Client: The target is a DUF192 domain-containing protein from Bacillota.

Target sequence: MIYNHTKRNIVCQEVETAFTFVARFKGLMFREQINATKGLLLAPCDSVHMFFMRFPIDVVFIDKHYKVVGIELGLKPWRMSRRYKTARFALELPAGRAKDSGVVVGDVLELK

Starting minibinder: DEPLSAEELEEMIEFLEDALEQLEEELANAEENGGSEEEIAEYEDAIKLAKAALDIYEKALAQ

Predicted complex (target, then binder):
Amino acid sequence: MIYNHTKRNIVCQEVETAFTFVARFKGLMFREQINATKGLLLAPCDSVHMFFMRFPIDVVFIDKHYKVVGIELGLKPWRMSRRYKTARFALELPAGRAKDSGVVVGDVLELK
Amino acid sequence: DEPLSAEELEEMIEFLEDALEQLEEELANAEENGGSEEEIAEYEDAIKLAKAALDIYEKALAQ
């Protein structure tokens, strides 16, 4: 679970993890959708690609102190995010979830 | 949606070339260090996908 300590709400209920280079590269490729309560946490990660993706996603970039340092809303298939040099994690969410949760740059998250 | 610019395509190609190099290095390490058949297959699959994506972007750049 990813919790927003600053906002006192849940950003992502069920977190899958991608901690190897190959797992991060494959990510959510070829999936038809991502469940509204799920997300993918990539670590280490400072940019996200959308190769072979079938739907847009929201991406929350988080530094080593668990602070949000970047947010990309509705990142489209076959695009790539910006690079966030201080990011150590990328949280991939269903498109719209980051906005609905109210997460913004500067918020402090907690991994439970 | 707007097509990727030549500059954006070149950035994607460079990223994929770097990723492919790292995937091939990790595959070689897994083979040398007795990685499982499943681990090796996972790297081989990712390499195939990286090459397929690279081909797509290179063709887009050439048009």
């Amino acid at each position: 679970m990813i919790y927003n300590h600053t906002k006192r709400n849940i950003v992502c209920q069920e977190v899958e993890t991608a901690f190897t280079f190959v797992a991060r590269f494959k990510g959510l490729m070829f999936r038809e959708q991502i469940n509204a309560t799920k997300g993918l946490l990539l670590a280490p990660c400072d940019s996200v690609h959308m190769f072979f993706m079938r739907f847009p996603i929201d991406v929350v970039f988080i530094d080593k102190h668990y602070k949000v340092v970047g947010i990309e809303l509705g990142l489209k298939p076959w695009r790539m995010s910006r690079r966030y040099k201080t990011a150590r994690f990328a949280l991939e969410l269903p498109a719209g979830r980051a906005k609905d949760s109210g997460v913004v740059v500067g918020d402090v998250l907690e991994l439970k | 949606d707007e097509p990727l610019s030549a500059e954006e395509l070149e950035e994607m190609i460079e990223f994929l070339e770097d990723a492919l190099e790292q995937l091939e290095e990790e595959l070689a390490n897994a083979e040398e260090n007795g990685g499982s058949e499943e681990e090796i297959a996972e790297y081989e699959d990712a390499i195939k996908l990286a090459k397929a994506a690279l081909d797509i972007y290179e063709k887009a750049l050439a048009q």

Consultant: All structures and outcomes here are computed predictions, not laboratory measurements.

Client: The first step puts histidine in place of the binder's Gln22. Which way does binding move?

Consultant: Neither way, by prediction. Both side chains, in the first helix, rest against the target's Phe21. Binder Leu23 loses touch with target Val22 and Phe25, and binder Glu26 with Phe21, at no evident cost. The starting design remains our reference, the best so far.

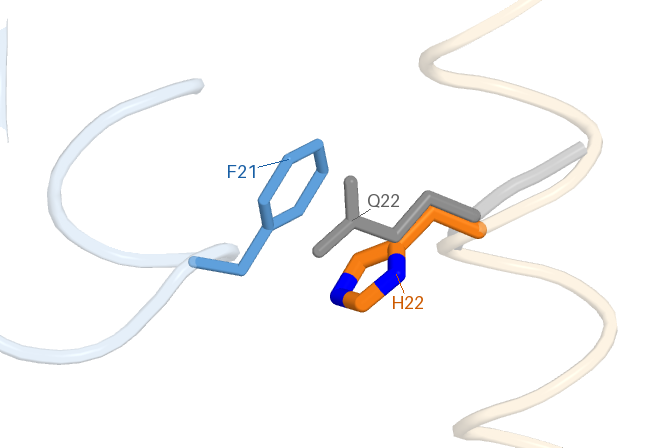
Histidine in place of Gln22 beside target Phe21, with the old side chain gray, the new one orange and the target blue. Each close-up shows one of several predicted models, with close polar atoms joined by dashes; the text counts only contacts that most of the models share.

Client: Is phenylalanine in place of binder Glu42 a gain-of-binding change?

Consultant: No, it is predicted to lose a great deal of binding, and is dropped. Glu42, in the second helix, lies against the target's Val22. The variant has no reliable bound structure, so I can only infer that a large, rigid ring is hard to accommodate there.

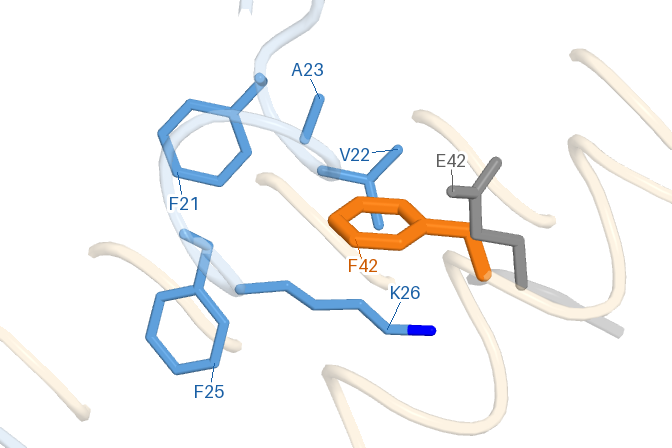
Phenylalanine in place of Glu42, overlaid on the reference pose near target Phe21, Val22, Phe25 and Lys26.

Client: Briefly, what does lysine in place of binder Glu2 do?

Consultant: It leaves predicted binding as is, so Glu2 stays. Either residue, in the opening loop, hydrogen-bonds to the target's Arg79 through the backbone, which may explain why reversing the charge matters so little.

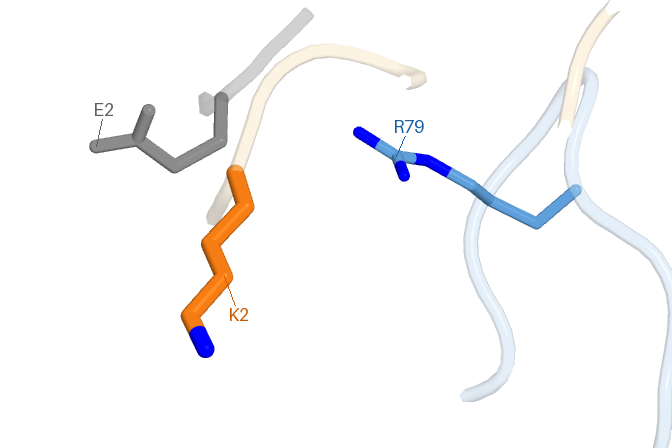
Lysine in place of Glu2, with target Arg79.

Client: Can leucine in place of binder Glu42 be regarded as beneficial?

Consultant: No, it is inconsequential in the prediction and is not kept. Leucine retains the contact with target Val22 and reaches Lys26. Binder Ala46 meets target Phe25, while binder Asp45 stops nestling against Lys26. These shifts may cancel, but they suggest that hydrophobicity alone was not phenylalanine's problem.

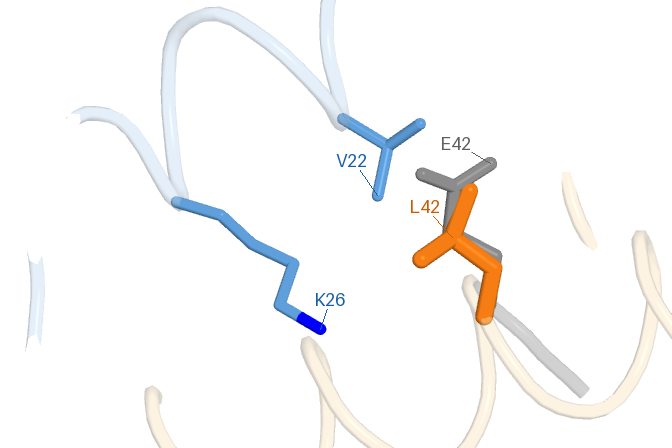
Leucine in place of Glu42, with target Val22 and Lys26.

Client: In which direction does phenylalanine in place of binder Tyr57 take binding?

Consultant: Upward: predicted binding improves, and this becomes the reference. The ring, late in the second helix, still lies against target Phe51 and Trp78, but tyrosine's hydrogen bond to the Trp78 backbone is gone. Binder Glu42 also gains contact with target Lys26. Perhaps this aromatic patch prefers a wholly nonpolar partner, with the bond failing to repay the cost of burying a hydroxyl.

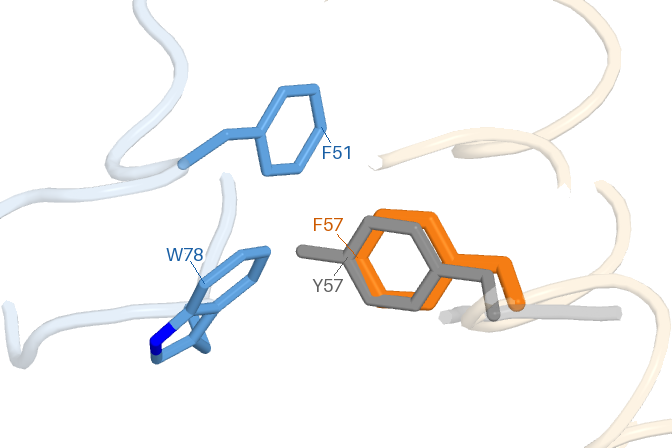
Phenylalanine in place of Tyr57, with target Phe51 and Trp78.

Client: Does tryptophan in place of binder Leu16 gain binding?

Consultant: No, predicted binding falls sharply, so leucine stays. From the first helix, Leu16 fits against the target's Phe25 and Phe51. With tryptophan, no dependable complex emerges. Its double ring is probably too large for the space leucine fills.

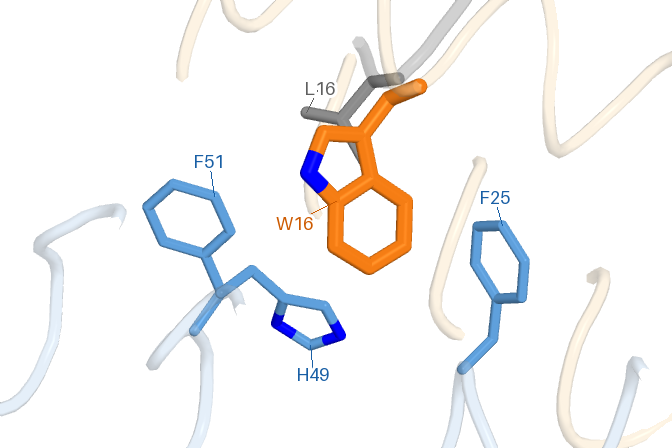
Tryptophan in place of Leu16, with target Phe25, His49 and Phe51.

Client: How does leucine in place of binder Phe57 alter binding?

Consultant: It leaves computed binding about level, and Phe57 is retained. Leucine touches the same target residues, Phe51 and Trp78, while binder Ala53 gains contact with Trp78 and binder Ile56 with target Phe52. The site seems to need a nonpolar side chain, though not necessarily a ring.

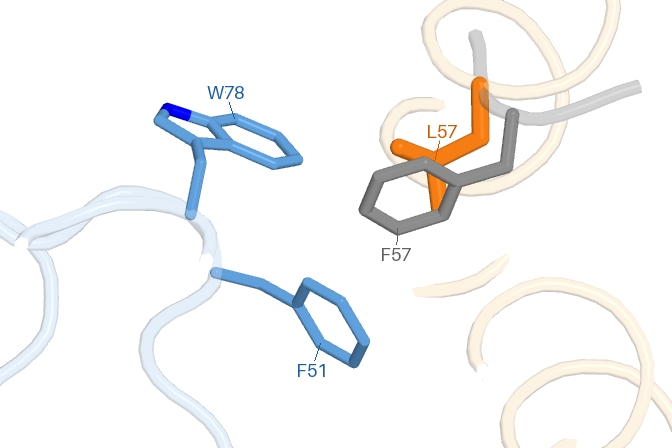
Leucine in place of Phe57, with target Phe51 and Trp78.

Client: Is glycine in place of binder Glu42 helpful?

Consultant: No, it is predicted to make little difference, and the reference stands. Glutamate leans on target Val22 and Lys26, whereas glycine only grazes them. Binder Ala46 picks up contact with Val22 as binder Leu23 loses it. Position 42 apparently contributes little, despite its intolerance of phenylalanine.

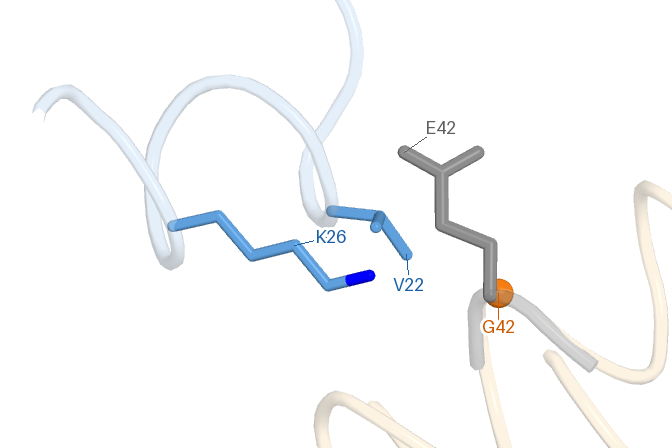
Glycine in place of Glu42, with target Val22 and Lys26.

Client: Does binding go up or down with alanine in place of binder Glu2?

Consultant: The prediction shows no directional change, so we keep glutamate. The backbone hydrogen bond with target Arg79 survives again. Acidic, basic and small residues all serve, as expected if the main chain does the work.

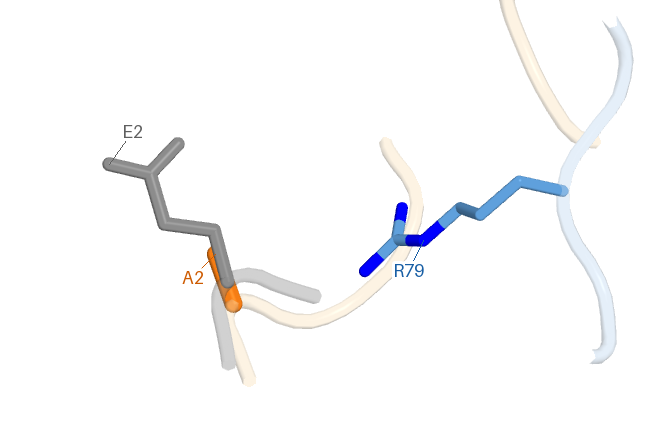
Alanine in place of Glu2, with target Arg79.

Client: Should serine in place of binder Ala19 count as a gain?

Consultant: No, modelled binding is neutral, and alanine stays. Both sit in the first helix against target Phe21 and Phe25. Serine seems small enough to fit, but its hydroxyl finds no hydrogen-bond partner on the target.

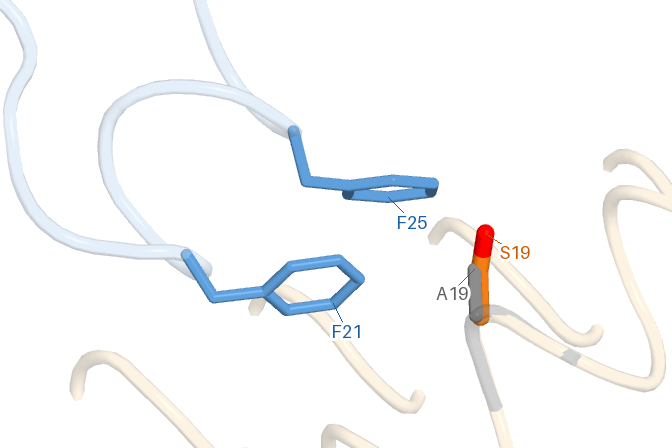
Serine in place of Ala19, with target Phe21 and Phe25.

Client: What is the effect of glycine in place of binder Asp1?

Consultant: Predicted binding is much as before, and the change is not adopted. Aspartate's salt bridge with target Lys76 disappears, leaving glycine just brushing Lys76 and Arg79. Binder Glu42 also loses touch with target Lys26. A charge pair at a chain end, probably mobile and exposed to water, may be worth little.

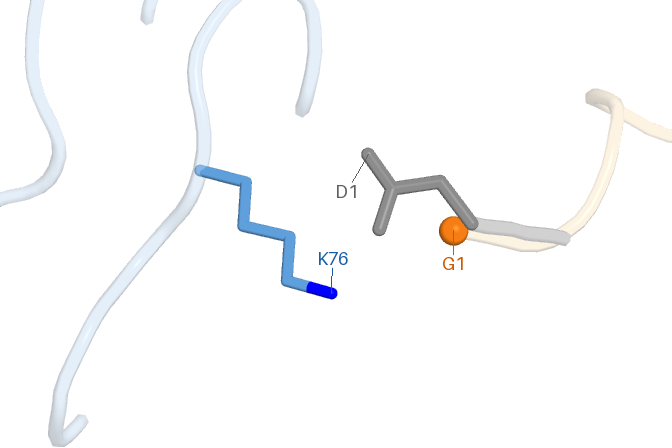
Glycine in place of Asp1, with target Lys76.

Client: Would tyrosine in place of binder Leu4 benefit engagement of the target?

Consultant: Yes, it is predicted to be beneficial and gives us a new reference. Like leucine, this loop residue lies along target Arg79, but it adds a hydrogen bond to the backbone of target Trp78. Binder Glu8 now forms a salt bridge with Arg79, while binder Met12 loses contact with that arginine. The new polar links plausibly secure this end of the binder, though their contributions cannot be separated.

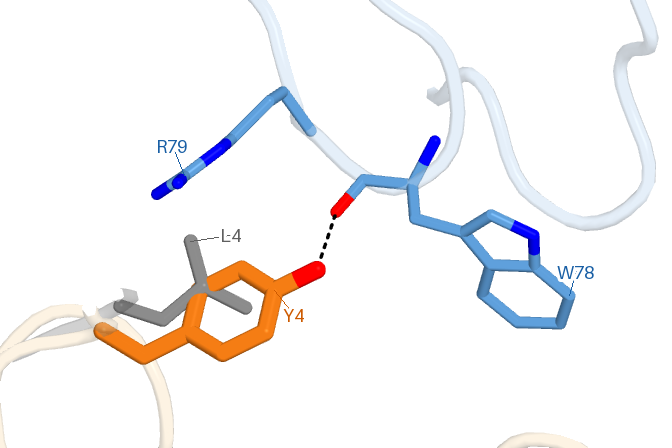
Tyrosine in place of Leu4, with target Trp78 and Arg79.

Client: With Tyr4 present, which way does tryptophan in place of binder Leu16 move binding?

Consultant: Downward: predicted binding deteriorates severely, and Leu16 stays. Once more, leucine's fit against target Phe25 and Phe51 gives way to a complex that cannot be placed with confidence. The repeat supports the idea of a size limit here.

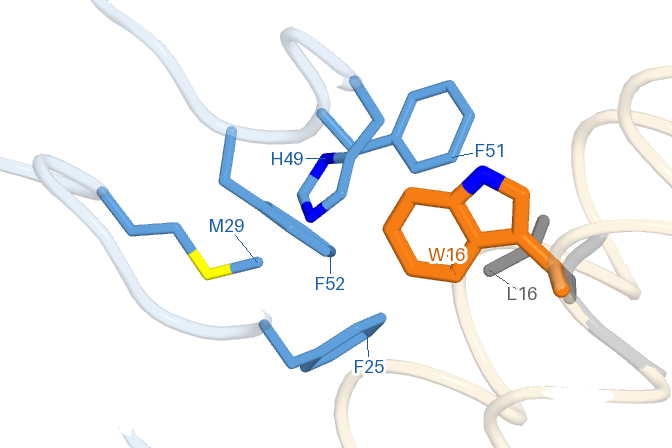
Tryptophan in place of Leu16, overlaid on the reference pose near target Phe25, Met29, His49, Phe51 and Phe52.

Client: Is aspartate in place of binder Glu8 a gain-of-binding change?

Consultant: No, it loses binding in the prediction and is set aside. Glu8, early in the first helix, pairs with target Arg79, whereas aspartate makes no lasting contact with the target. It has the same charge but is one carbon shorter, so reach is the likely difficulty.

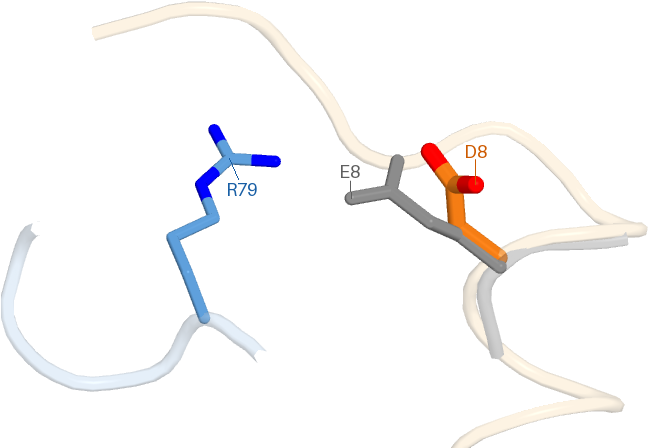
Aspartate in place of Glu8, with target Arg79.

Client: What does arginine in place of binder Glu11 do?

Consultant: It boosts predicted binding, and the variant becomes the reference. Glu11, in the first helix, has no stable hold on the target. Arginine lies against target Met80 and hydrogen-bonds to the backbone of Ser81. Its length and hydrogen-bond donors seem to suit this loop, and glutamate may also have been unwelcome near target Arg82 and Arg83.

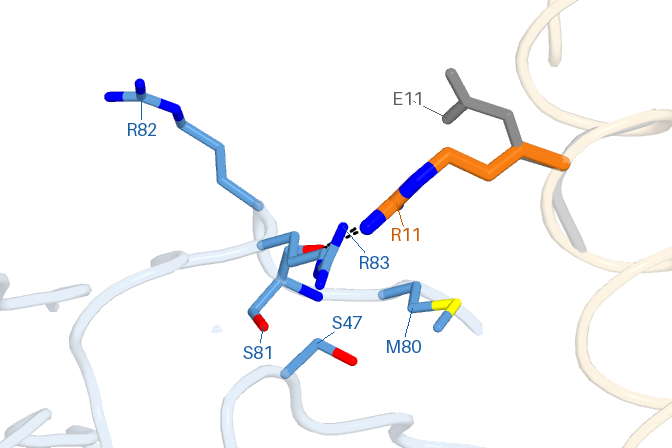
Arginine in place of Glu11, with target Ser47, Met80, Ser81, Arg82 and Arg83.

Client: Can tyrosine in place of binder Met12 be considered beneficial?

Consultant: Yes, the prediction favors it, and it is carried forward. Methionine, in the first helix, touches target Phe51 and Met80. Tyrosine keeps both, reaches Arg79 and hydrogen-bonds to the Met80 backbone, although binder Arg11 no longer rests on Met80. A ring with a polar tip probably suits this boundary between nonpolar surface and exposed backbone.

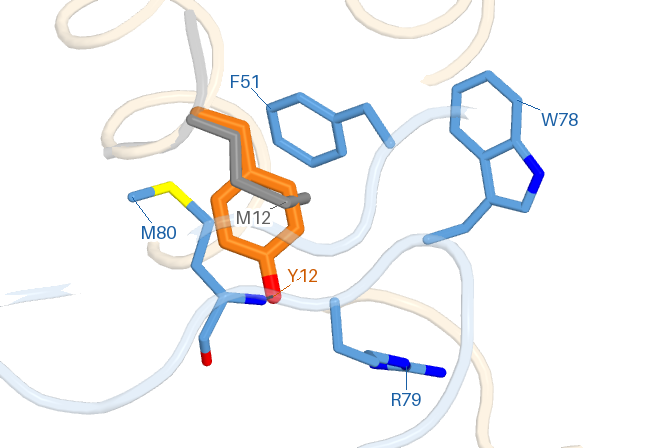
Tyrosine in place of Met12, with target Phe51, Trp78, Arg79 and Met80.

Client: Which design is best overall?

Consultant: That latest variant, combining Tyr4, Arg11, Tyr12 and Phe57. It is predicted to bind far better than the start, with a confidently modelled interface.

Final sequence: DEPYSAEELERYIEFLEDALEQLEEELANAEENGGSEEEIAEYEDAIKLAKAALDIFEKALAQ

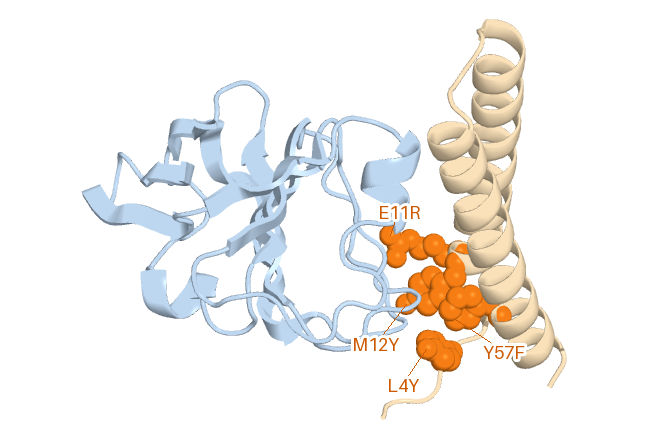
The final complex, with the target pale blue, the binder pale orange and the side chains that differ from the start as orange spheres.

Client: So what does this target want from a binder?

Consultant: The predictions favor nonpolar cover for the target's Phe21, Phe25, Phe51, Phe52 and Trp78. That means leucine at binder position 16, phenylalanine or leucine at 57, and a small residue such as alanine or serine at 19. Binder Phe15, Leu23, Leu49, Ala50, Ala53 and Ile56 complete that surface, though no step tests them.

Along the target loop from Trp78 to Ser81, they favor side chains long enough to make polar links: binder Tyr4, Arg11 and Tyr12 for its backbone, and Glu8 for Arg79. Binder positions 1, 2 and 22 tolerate the changes tried, and 42 accepts leucine or glycine. The predictions argue against tryptophan at 16, phenylalanine at 42, shortening Glu8 to aspartate and restoring the hydroxyl at 57.